# Fitting a nanobody to a Nudix hydrolase surface

A protein surface that mixes charged and nonpolar groups poses a problem of exchange. Covering nonpolar atoms is usually favorable, but each polar group that a binder covers gives up water and needs a suitable partner in return. The target here, a Nudix hydrolase domain-containing protein, presented such a surface, with lysines, arginines and glutamates among aromatic rings and methionines.

Target sequence: MTVKRSAGLLLFRTSGGTLEVLIAHMGGPAWASRDAGAWSVPKGEYEADETPEAAARREFVEELGLPAPDGEPVPLGETRQASGKIVTVWAVEADLDPAAVVPGTFTMEWPRGSGRSREFPEVDRVAWFTPEEAAPRLVSGQQVFLERLAEYVRGRDEG

Starting nanobody (VHH) sequence: QVQLQESGGGLVQPGGSLRLSCAASGFTFSDYIMSWVRQAPGEGREWVSDIMGDGREAFYADSVKGRFTIARDNVKNTLYLLMDSLKSDDTAVYYCARLKNDEDDPGSQEFDHWGQGTQVTVSS

Folding the sequences together gives this model.
Amino acid sequence: MTVKRSAGLLLFRTSGGTLEVLIAHMGGPAWASRDAGAWSVPKGEYEADETPEAAARREFVEELGLPAPDGEPVPLGETRQASGKIVTVWAVEADLDPAAVVPGTFTMEWPRGSGRSREFPEVDRVAWFTPEEAAPRLVSGQQVFLERLAEYVRGRDEG
Amino acid sequence: QVQLQESGGGLVQPGGSLRLSCAASGFTFSDYIMSWVRQAPGEGREWVSDIMGDGREAFYADSVKGRFTIARDNVKNTLYLLMDSLKSDDTAVYYCARLKNDEDDPGSQEFDHWGQGTQVTVSS
């Protein structure tokens, strides 16, 4: 039994005391008409010969087309999605202009049976949201990372 | 728990019609592309039709275009296949299938859940 592992990088920022996180809307026909449950921390699968933190940075670059920020990573731990996939996330405090994203692409036959290959972005947009706005948008199971990030930020602000 | 349960199969004469239904539960039905796939005796599974989550677009295999219509009712969580002008080549077990949603592999065309199937027999 092979358990799939995915690792991601959750950017956050604070402006005027307001916490925001950067999440990405998935591209392609399965996701294009959805908003709720159709956003994810930028992340991707990795194999045993790669550390999760290295995978998180690599996938950030592959999906968003921008360098992963250099800030000190905050481990947010892992969660298990309904599929059985284990997702591990680090947070990094950074700013990013959503307009600067150059997403990676994938190709699939679409429509099915057409014989026509079409190219789609892996993510079709990114945006900054408060945790309250992000929670209903994220794929089920990822909401825990918002809670863990908020706890970290609150503890830091007390010090 | 995801459940898909087909019904409406049966014996019909060539040129006849049937309506298949698939009751879905255990997931947010409108989030998923849903499909019909059929398997004739001694053969592999053959994709028949897809319908988008919101029901606004549908796609068909060439072998059934113009004769079959896929539909969904997202209030009743039910998928349908209306089959007209049936031919002996349409004899098969018909399965309701759910397309996998995988945010790490958005190009996947893999089905992650299947119903038990309903038999359609077109015989003279």

All structures and changes in binding came from computational predictions of the interface, and none was measured. Residues are numbered sequentially along each chain, not by an antibody scheme, and CDR1 to CDR3 are the nanobody's binding loops. Each variant was made from and compared with the current lead, initially the starting nanobody.

## D50W

In CDR2, the nanobody's D50 lay against the target's R112 and formed a salt bridge with it. Replacing it with tryptophan was predicted to impair binding, and the mutation was dropped. W50 contacted the target's W110 and R112 but could not form the ion pair. The large, rigid indole may have fitted poorly here despite the added contact.

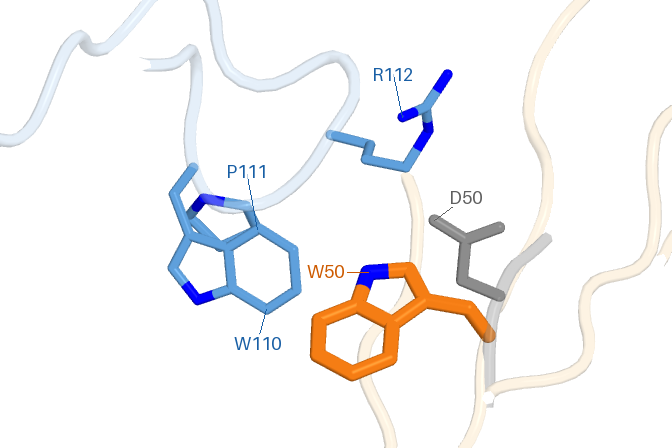
D50W beside target residues W110, P111 and R112, with the old side chain in gray, the new one in orange and the target's residues in blue. The close-ups each come from a single predicted structure, whose polar contacts are dashed; only those that persist from model to model count as bonds in the text.

## E103L

This variant put leucine in place of E103, a CDR3 residue that touched the target's M26, S40, K43 and V139, paired its charge with K43 and hydrogen-bonded to Q81. Predicted affinity was lower, so glutamate stayed. L103 settled against the target's M26, W31 and V139 with no polar bonds. Hydrophobic contact apparently could not repay the loss of the carboxylate's partners.

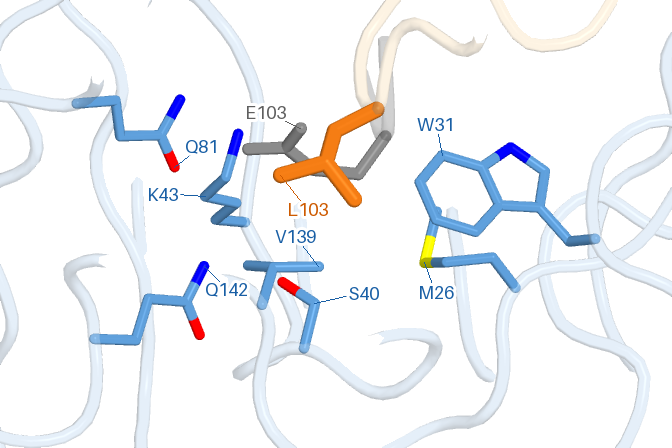
E103L among target residues M26, W31, K43, Q81 and V139.

## D104H

The neighboring D104 formed salt bridges with the target's K43 and K85, hydrogen-bonded to S6, and rested against G44 and the like-charged E45. With histidine there, the nanobody came out behind in the prediction, leaving the current lead unchanged. H104 hydrogen-bonded to K43 but merely leaned on K85, and the nanobody's D102 lost its own salt bridge to K85. The ring may have been too bulky to bond well with that lysine.

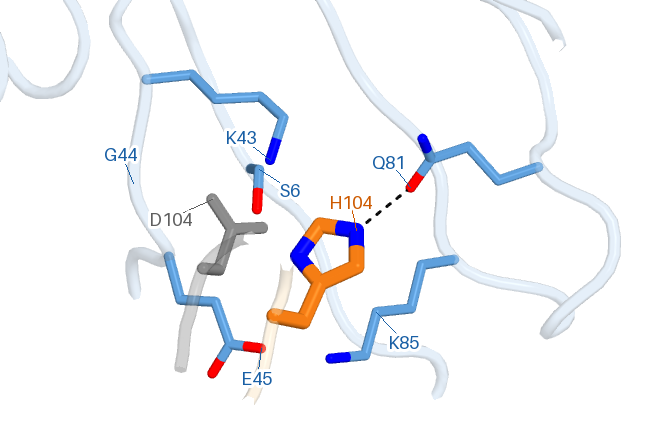
D104H with target residues S6, K43, E45 and K85.

## D102M

Methionine replaced D102, the CDR3 aspartate that paired with the target's K85 while sitting near the negative charge of E45. The variant was expected to be a weaker binder and was set aside. M102 only grazed the target's W31, and the nanobody's D104 lost contact with S6 and G44 on the target. Any relief of repulsion was probably outweighed by the lost ion pair or the disturbance along the loop.

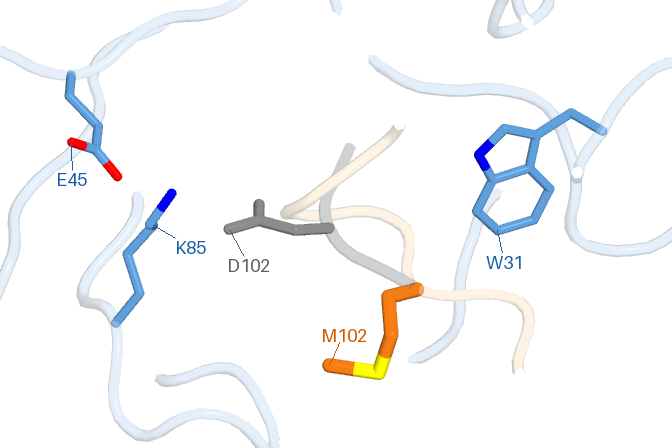
D102M near target residues W31, E45 and K85.

## D104A

Alanine shortened the nanobody's D104 to a methyl group, removing the carboxylate that engaged the target's S6, K43 and K85. This was predicted to impair binding and was not kept. A104 made only faint contact with the target's E45 and K85, and the salt bridge from the nanobody's D102 also disappeared. A methyl group cannot hydrogen-bond, which likely left these polar surroundings unsatisfied.

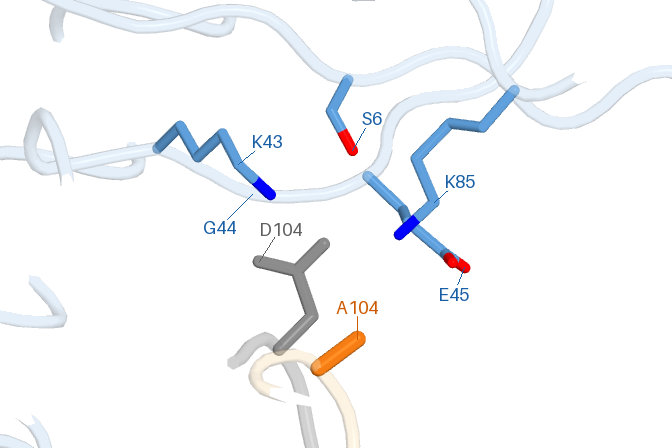
D104A with target residues S6, K43, E45 and K85.

## D104G

Glycine removed the side chain of D104 altogether, withdrawing it from the target's lysines and from the like-charged E45. Predicted affinity fell below that of the current lead, which was retained. G104 had no consistent contact with the target. The absence of a polar side chain was a plausible cause, and glycine may also have made CDR3 more flexible and costlier to order.

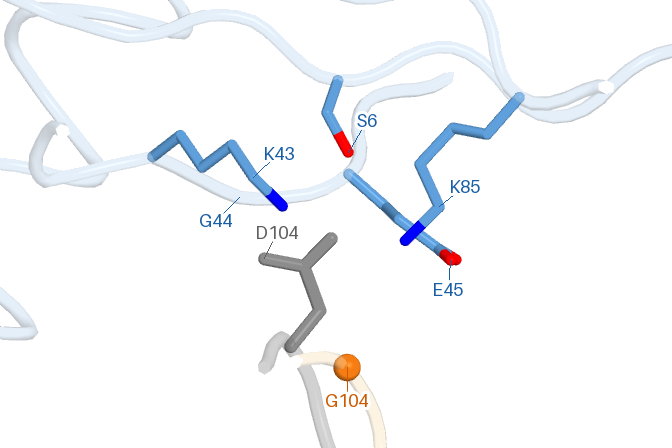
D104G with target residues K43, G44, E45 and K85.

## D54H

At the edge of the interface, D54 in CDR2 only brushed the target's S33. Mutation to histidine left predicted affinity about the same, and aspartate was kept. H54 made the same glancing contact, suggesting that this side chain faced mostly solvent, where its charge and shape mattered little.

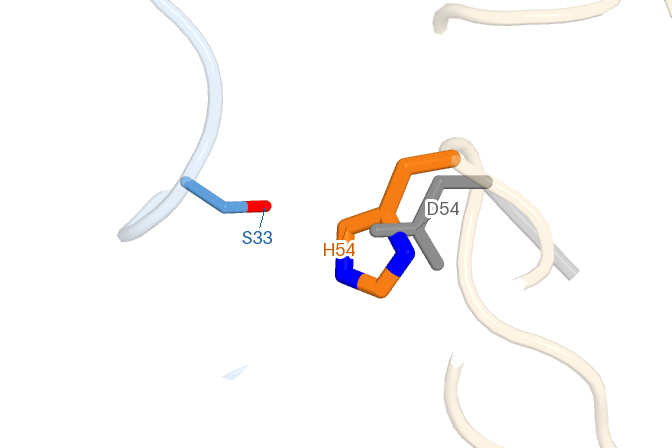
D54H beside target residue S33.

## D102Q

Glutamine offered a polar but neutral replacement for the nanobody's D102, which lay near the target's E45 and formed a salt bridge with K85. The variant came out behind in the prediction and was discarded. Q102 touched the target's A30 instead, and the nanobody's D104 again lost its contacts with S6 and G44. Together with the methionine result, this suggested that aspartate helped position this stretch of the loop in a way that polarity alone could not.

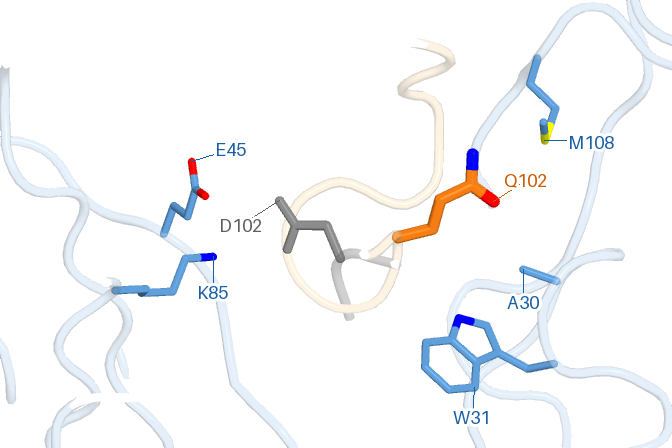
D102Q with target residues A30, W31, E45 and K85.

## P106I

P106 in CDR3 rested on the ring of the target's F106. Exchanging it for isoleucine made no clear difference to predicted binding, so proline remained. I106 reached further, touching the target's M26, W31 and E122 as well as F106. The contacts did not explain the tie, although losing proline's backbone restraint could have offset the wider packing.

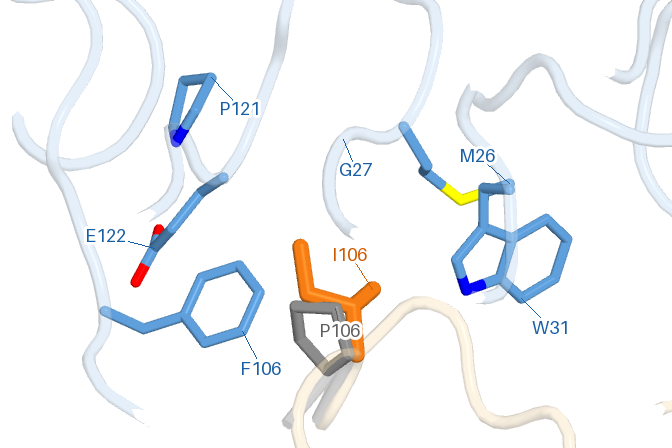
P106I among target residues M26, W31, F106 and E122.

## N101Q

N101 in CDR3 lay against the target's W31, and glutamine lengthened it by one methylene group while preserving the amide. The mutation was predicted to improve binding, and this variant became the current lead. Q101 kept the W31 contact and added a hydrogen bond to the target's R34. The extra length probably brought the amide within reach of the arginine, a good hydrogen-bond donor.

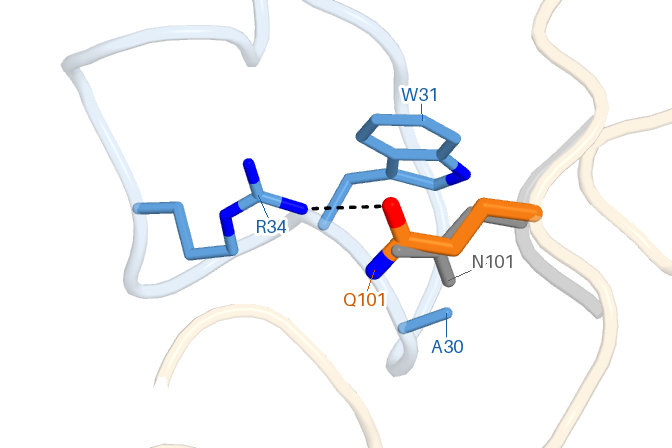
N101Q with target residues A30, W31 and R34.

## Q101W

Tryptophan then replaced the new Q101, which touched the target's W31 and hydrogen-bonded to R34. Predicted affinity was far lower, and glutamine held its place. W101 lay against W31 and R34 but made no hydrogen bond. An indole lacks the amide's acceptor oxygen and needs much more room, and either difference could have contributed.

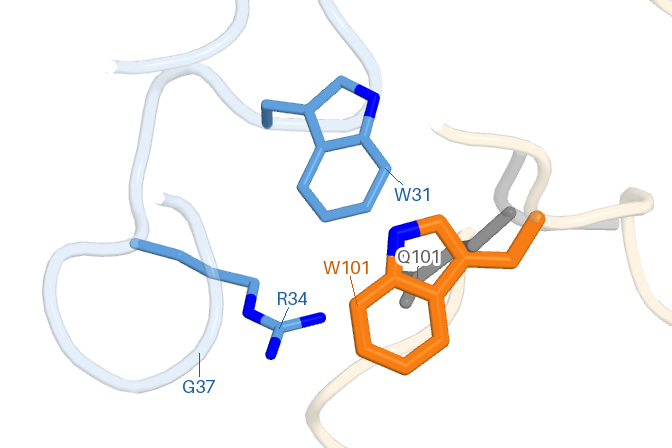
Q101W with target residues W31, R34 and G37.

## D50Y

With N101Q in place, tyrosine was substituted for D50, the CDR2 salt-bridge partner of the target's R112. The variant came out roughly level in the prediction and was not adopted. Y50 contacted the target's W110 and R112, while the nanobody's M52 lost its contact with W110. The salt bridge therefore seemed replaceable, and tyrosine's smaller ring may have been easier to accommodate than tryptophan's.

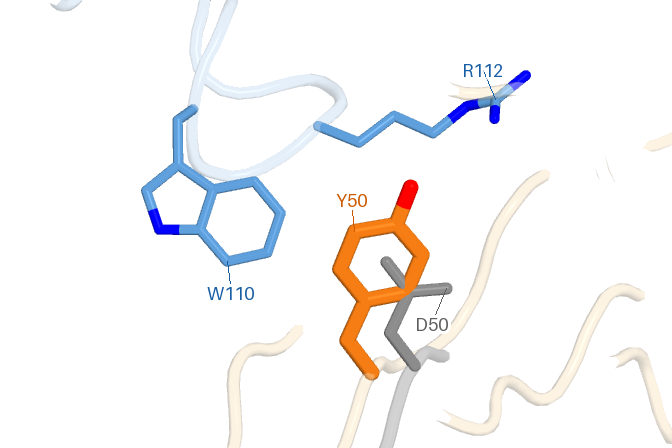
D50Y beside target residues W110 and R112.

## G107A

G107 in CDR3 made only slight contact with the target's F106 and M108. Given an alanine there, the nanobody was expected to be a stronger binder, making N101Q/G107A the current lead. A107 packed against F106, and the nanobody's I33 and L99 gained contacts with the target's P29 and A30, respectively, although D50 and E103 lost some packing. The methyl group may have filled a small gap while also restraining the loop.

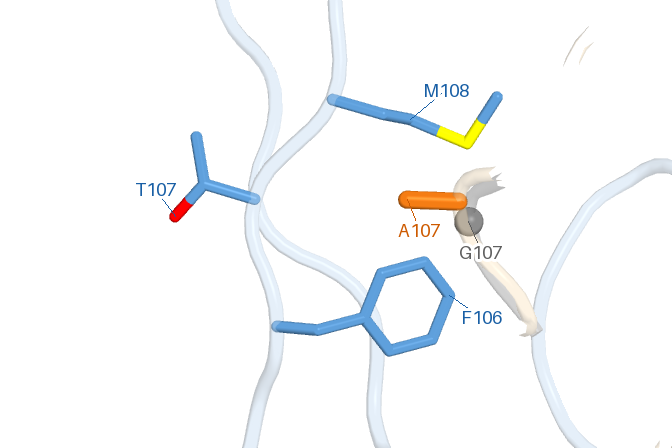
G107A with target residues F106, T107 and M108.

## M52Y

In CDR2, M52 lay against the target's P29 and W110. Tyrosine at this position left predicted binding essentially unchanged, and methionine was retained. Y52 preserved those contacts, reached the target's A32 and hydrogen-bonded to W110. These additions brought no evident benefit, perhaps because the new bond only repaid the cost of taking the hydroxyl out of water.

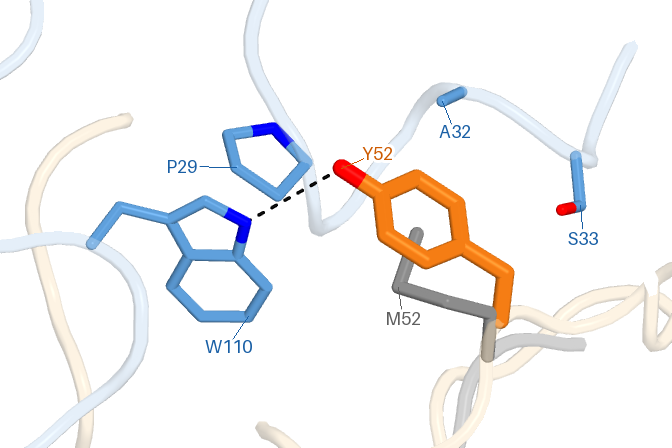
M52Y among target residues P29, A32, S33 and W110.

## D50Q

In the current lead, the nanobody's D50 met the target only through its salt bridge with R112. When glutamine took its place, predicted affinity stayed about the same, and the mutation was not carried forward. Q50 rested against R112 without an ion pair. As with tyrosine, the result implied that position 50 did not require a negative charge.

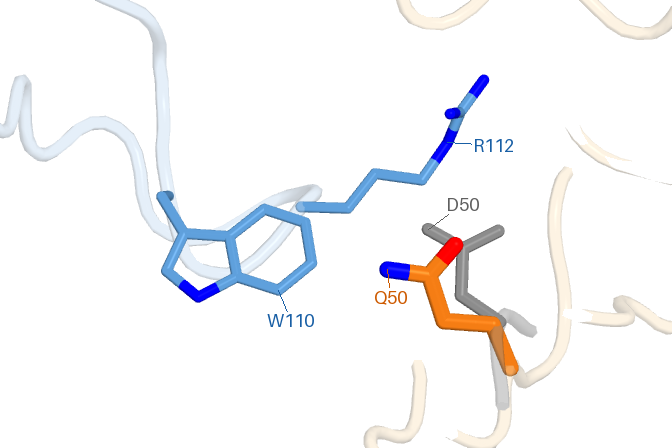
D50Q beside target residues W110 and R112.

## D104S

Serine replaced the nanobody's D104, which still bonded to the target's S6, K43 and K85 and sat against G44 and E45. This variant came out ahead in the prediction, and N101Q/D104S/G107A became the current lead. S104 simply hydrogen-bonded to K85. The salt bridges from positions 102 and 104 were gone, but so were their like-charge approaches to E45.

A small, neutral hydroxyl could plausibly satisfy K85 without repelling E45. Alanine and glycine had no such group, and the larger histidine had bonded to K43 instead, although those variants were made from an earlier lead.

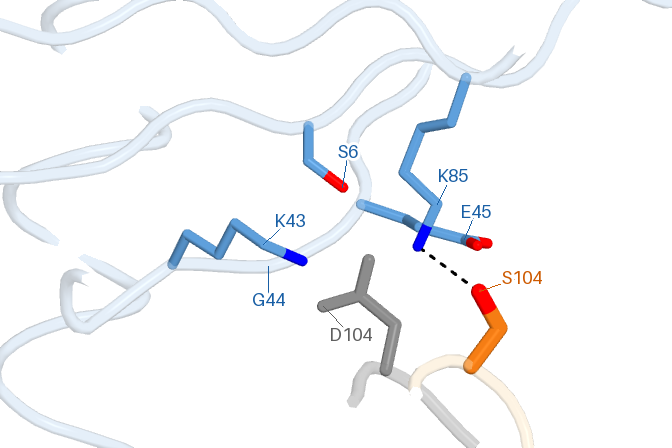
D104S with target residues S6, K43, E45 and K85.

## Q101L

By now the nanobody's Q101 lay against the target's A30 and W31 and hydrogen-bonded to R34 and the backbone of A30. Leucine, similar in size but nonpolar, was predicted to impair binding severely and was rejected. L101 touched A30, W31 and R34 but formed no hydrogen bonds. Since leucine and tryptophan both fared badly, loss of the amide was a likelier explanation than bulk alone.

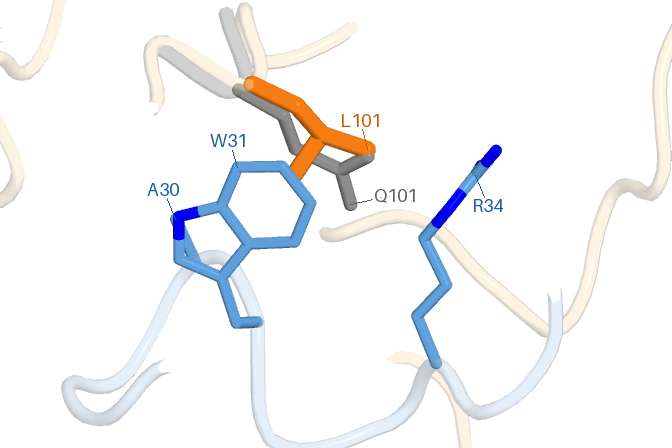
Q101L with target residues A30, W31 and R34.

## Q109L

Leucine was also placed at Q109 in CDR3, which contacted the target's M108 and R112 and hydrogen-bonded to R112 and the backbone of E109. The variant was expected to be a much weaker binder, so the current lead stood. L109 touched the target's M108, W110 and R112 without any of those bonds. Farther away, the nanobody's D31 lost its salt bridge to R34, and G53 its backbone hydrogen bond to S33. Glutamine's directional bonds may thus have helped seat the whole nanobody.

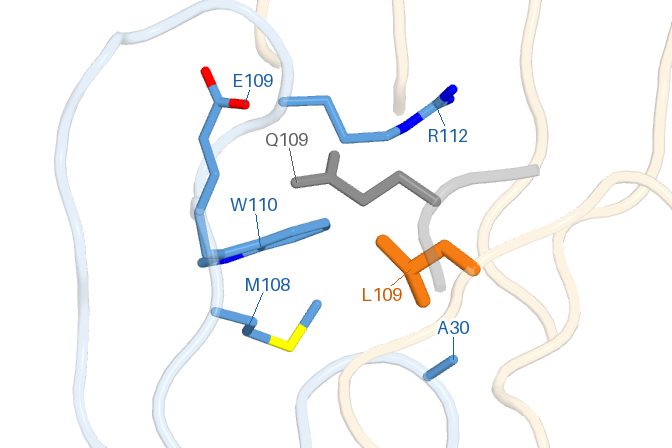
Q109L among target residues M108, E109, W110 and R112.

## N101Q/D104S/G107A

The best design overall combined three modest mutations in CDR3. Its predicted affinity was far higher than that of the starting nanobody, and its interface was modelled with confidence.

Final sequence: QVQLQESGGGLVQPGGSLRLSCAASGFTFSDYIMSWVRQAPGEGREWVSDIMGDGREAFYADSVKGRFTIARDNVKNTLYLLMDSLKSDDTAVYYCARLKQDESDPASQEFDHWGQGTQVTVSS

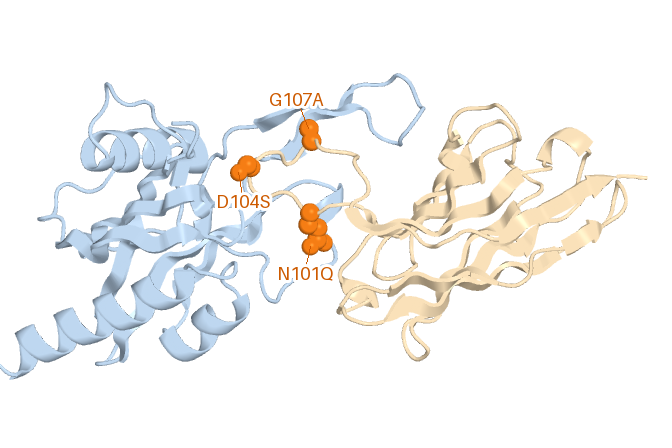
The whole final complex, with the target in pale blue, the nanobody in pale orange and the side chains of N101Q/D104S/G107A as orange spheres.

Against this target, the predictions favored well-placed polar groups in CDR3. Glutamine was preferred at nanobody position 101, facing the target's A30, W31 and R34, and at 109, facing R112 and the backbone of E109. Glutamate suited 103, where it met the target's K43 and Q81, and serine suited 104, beside K85 and E45. Aspartate was preferred at 102, though it was tested only before D104S removed its salt bridge.

Nonpolar contact was favored in small amounts, with alanine at 107 joining proline at 106 against the target's F106. Wider contact from positions 52 and 106 brought no predicted gain, position 54 tolerated histidine, and position 50 accepted tyrosine or glutamine but not tryptophan. The predictions argued against histidine, alanine or glycine at 104 and against trading the acids at 102 and 103 for hydrophobic side chains. Most strongly, they argued against making that trade for the hydrogen-bonding amides at 101 and 109.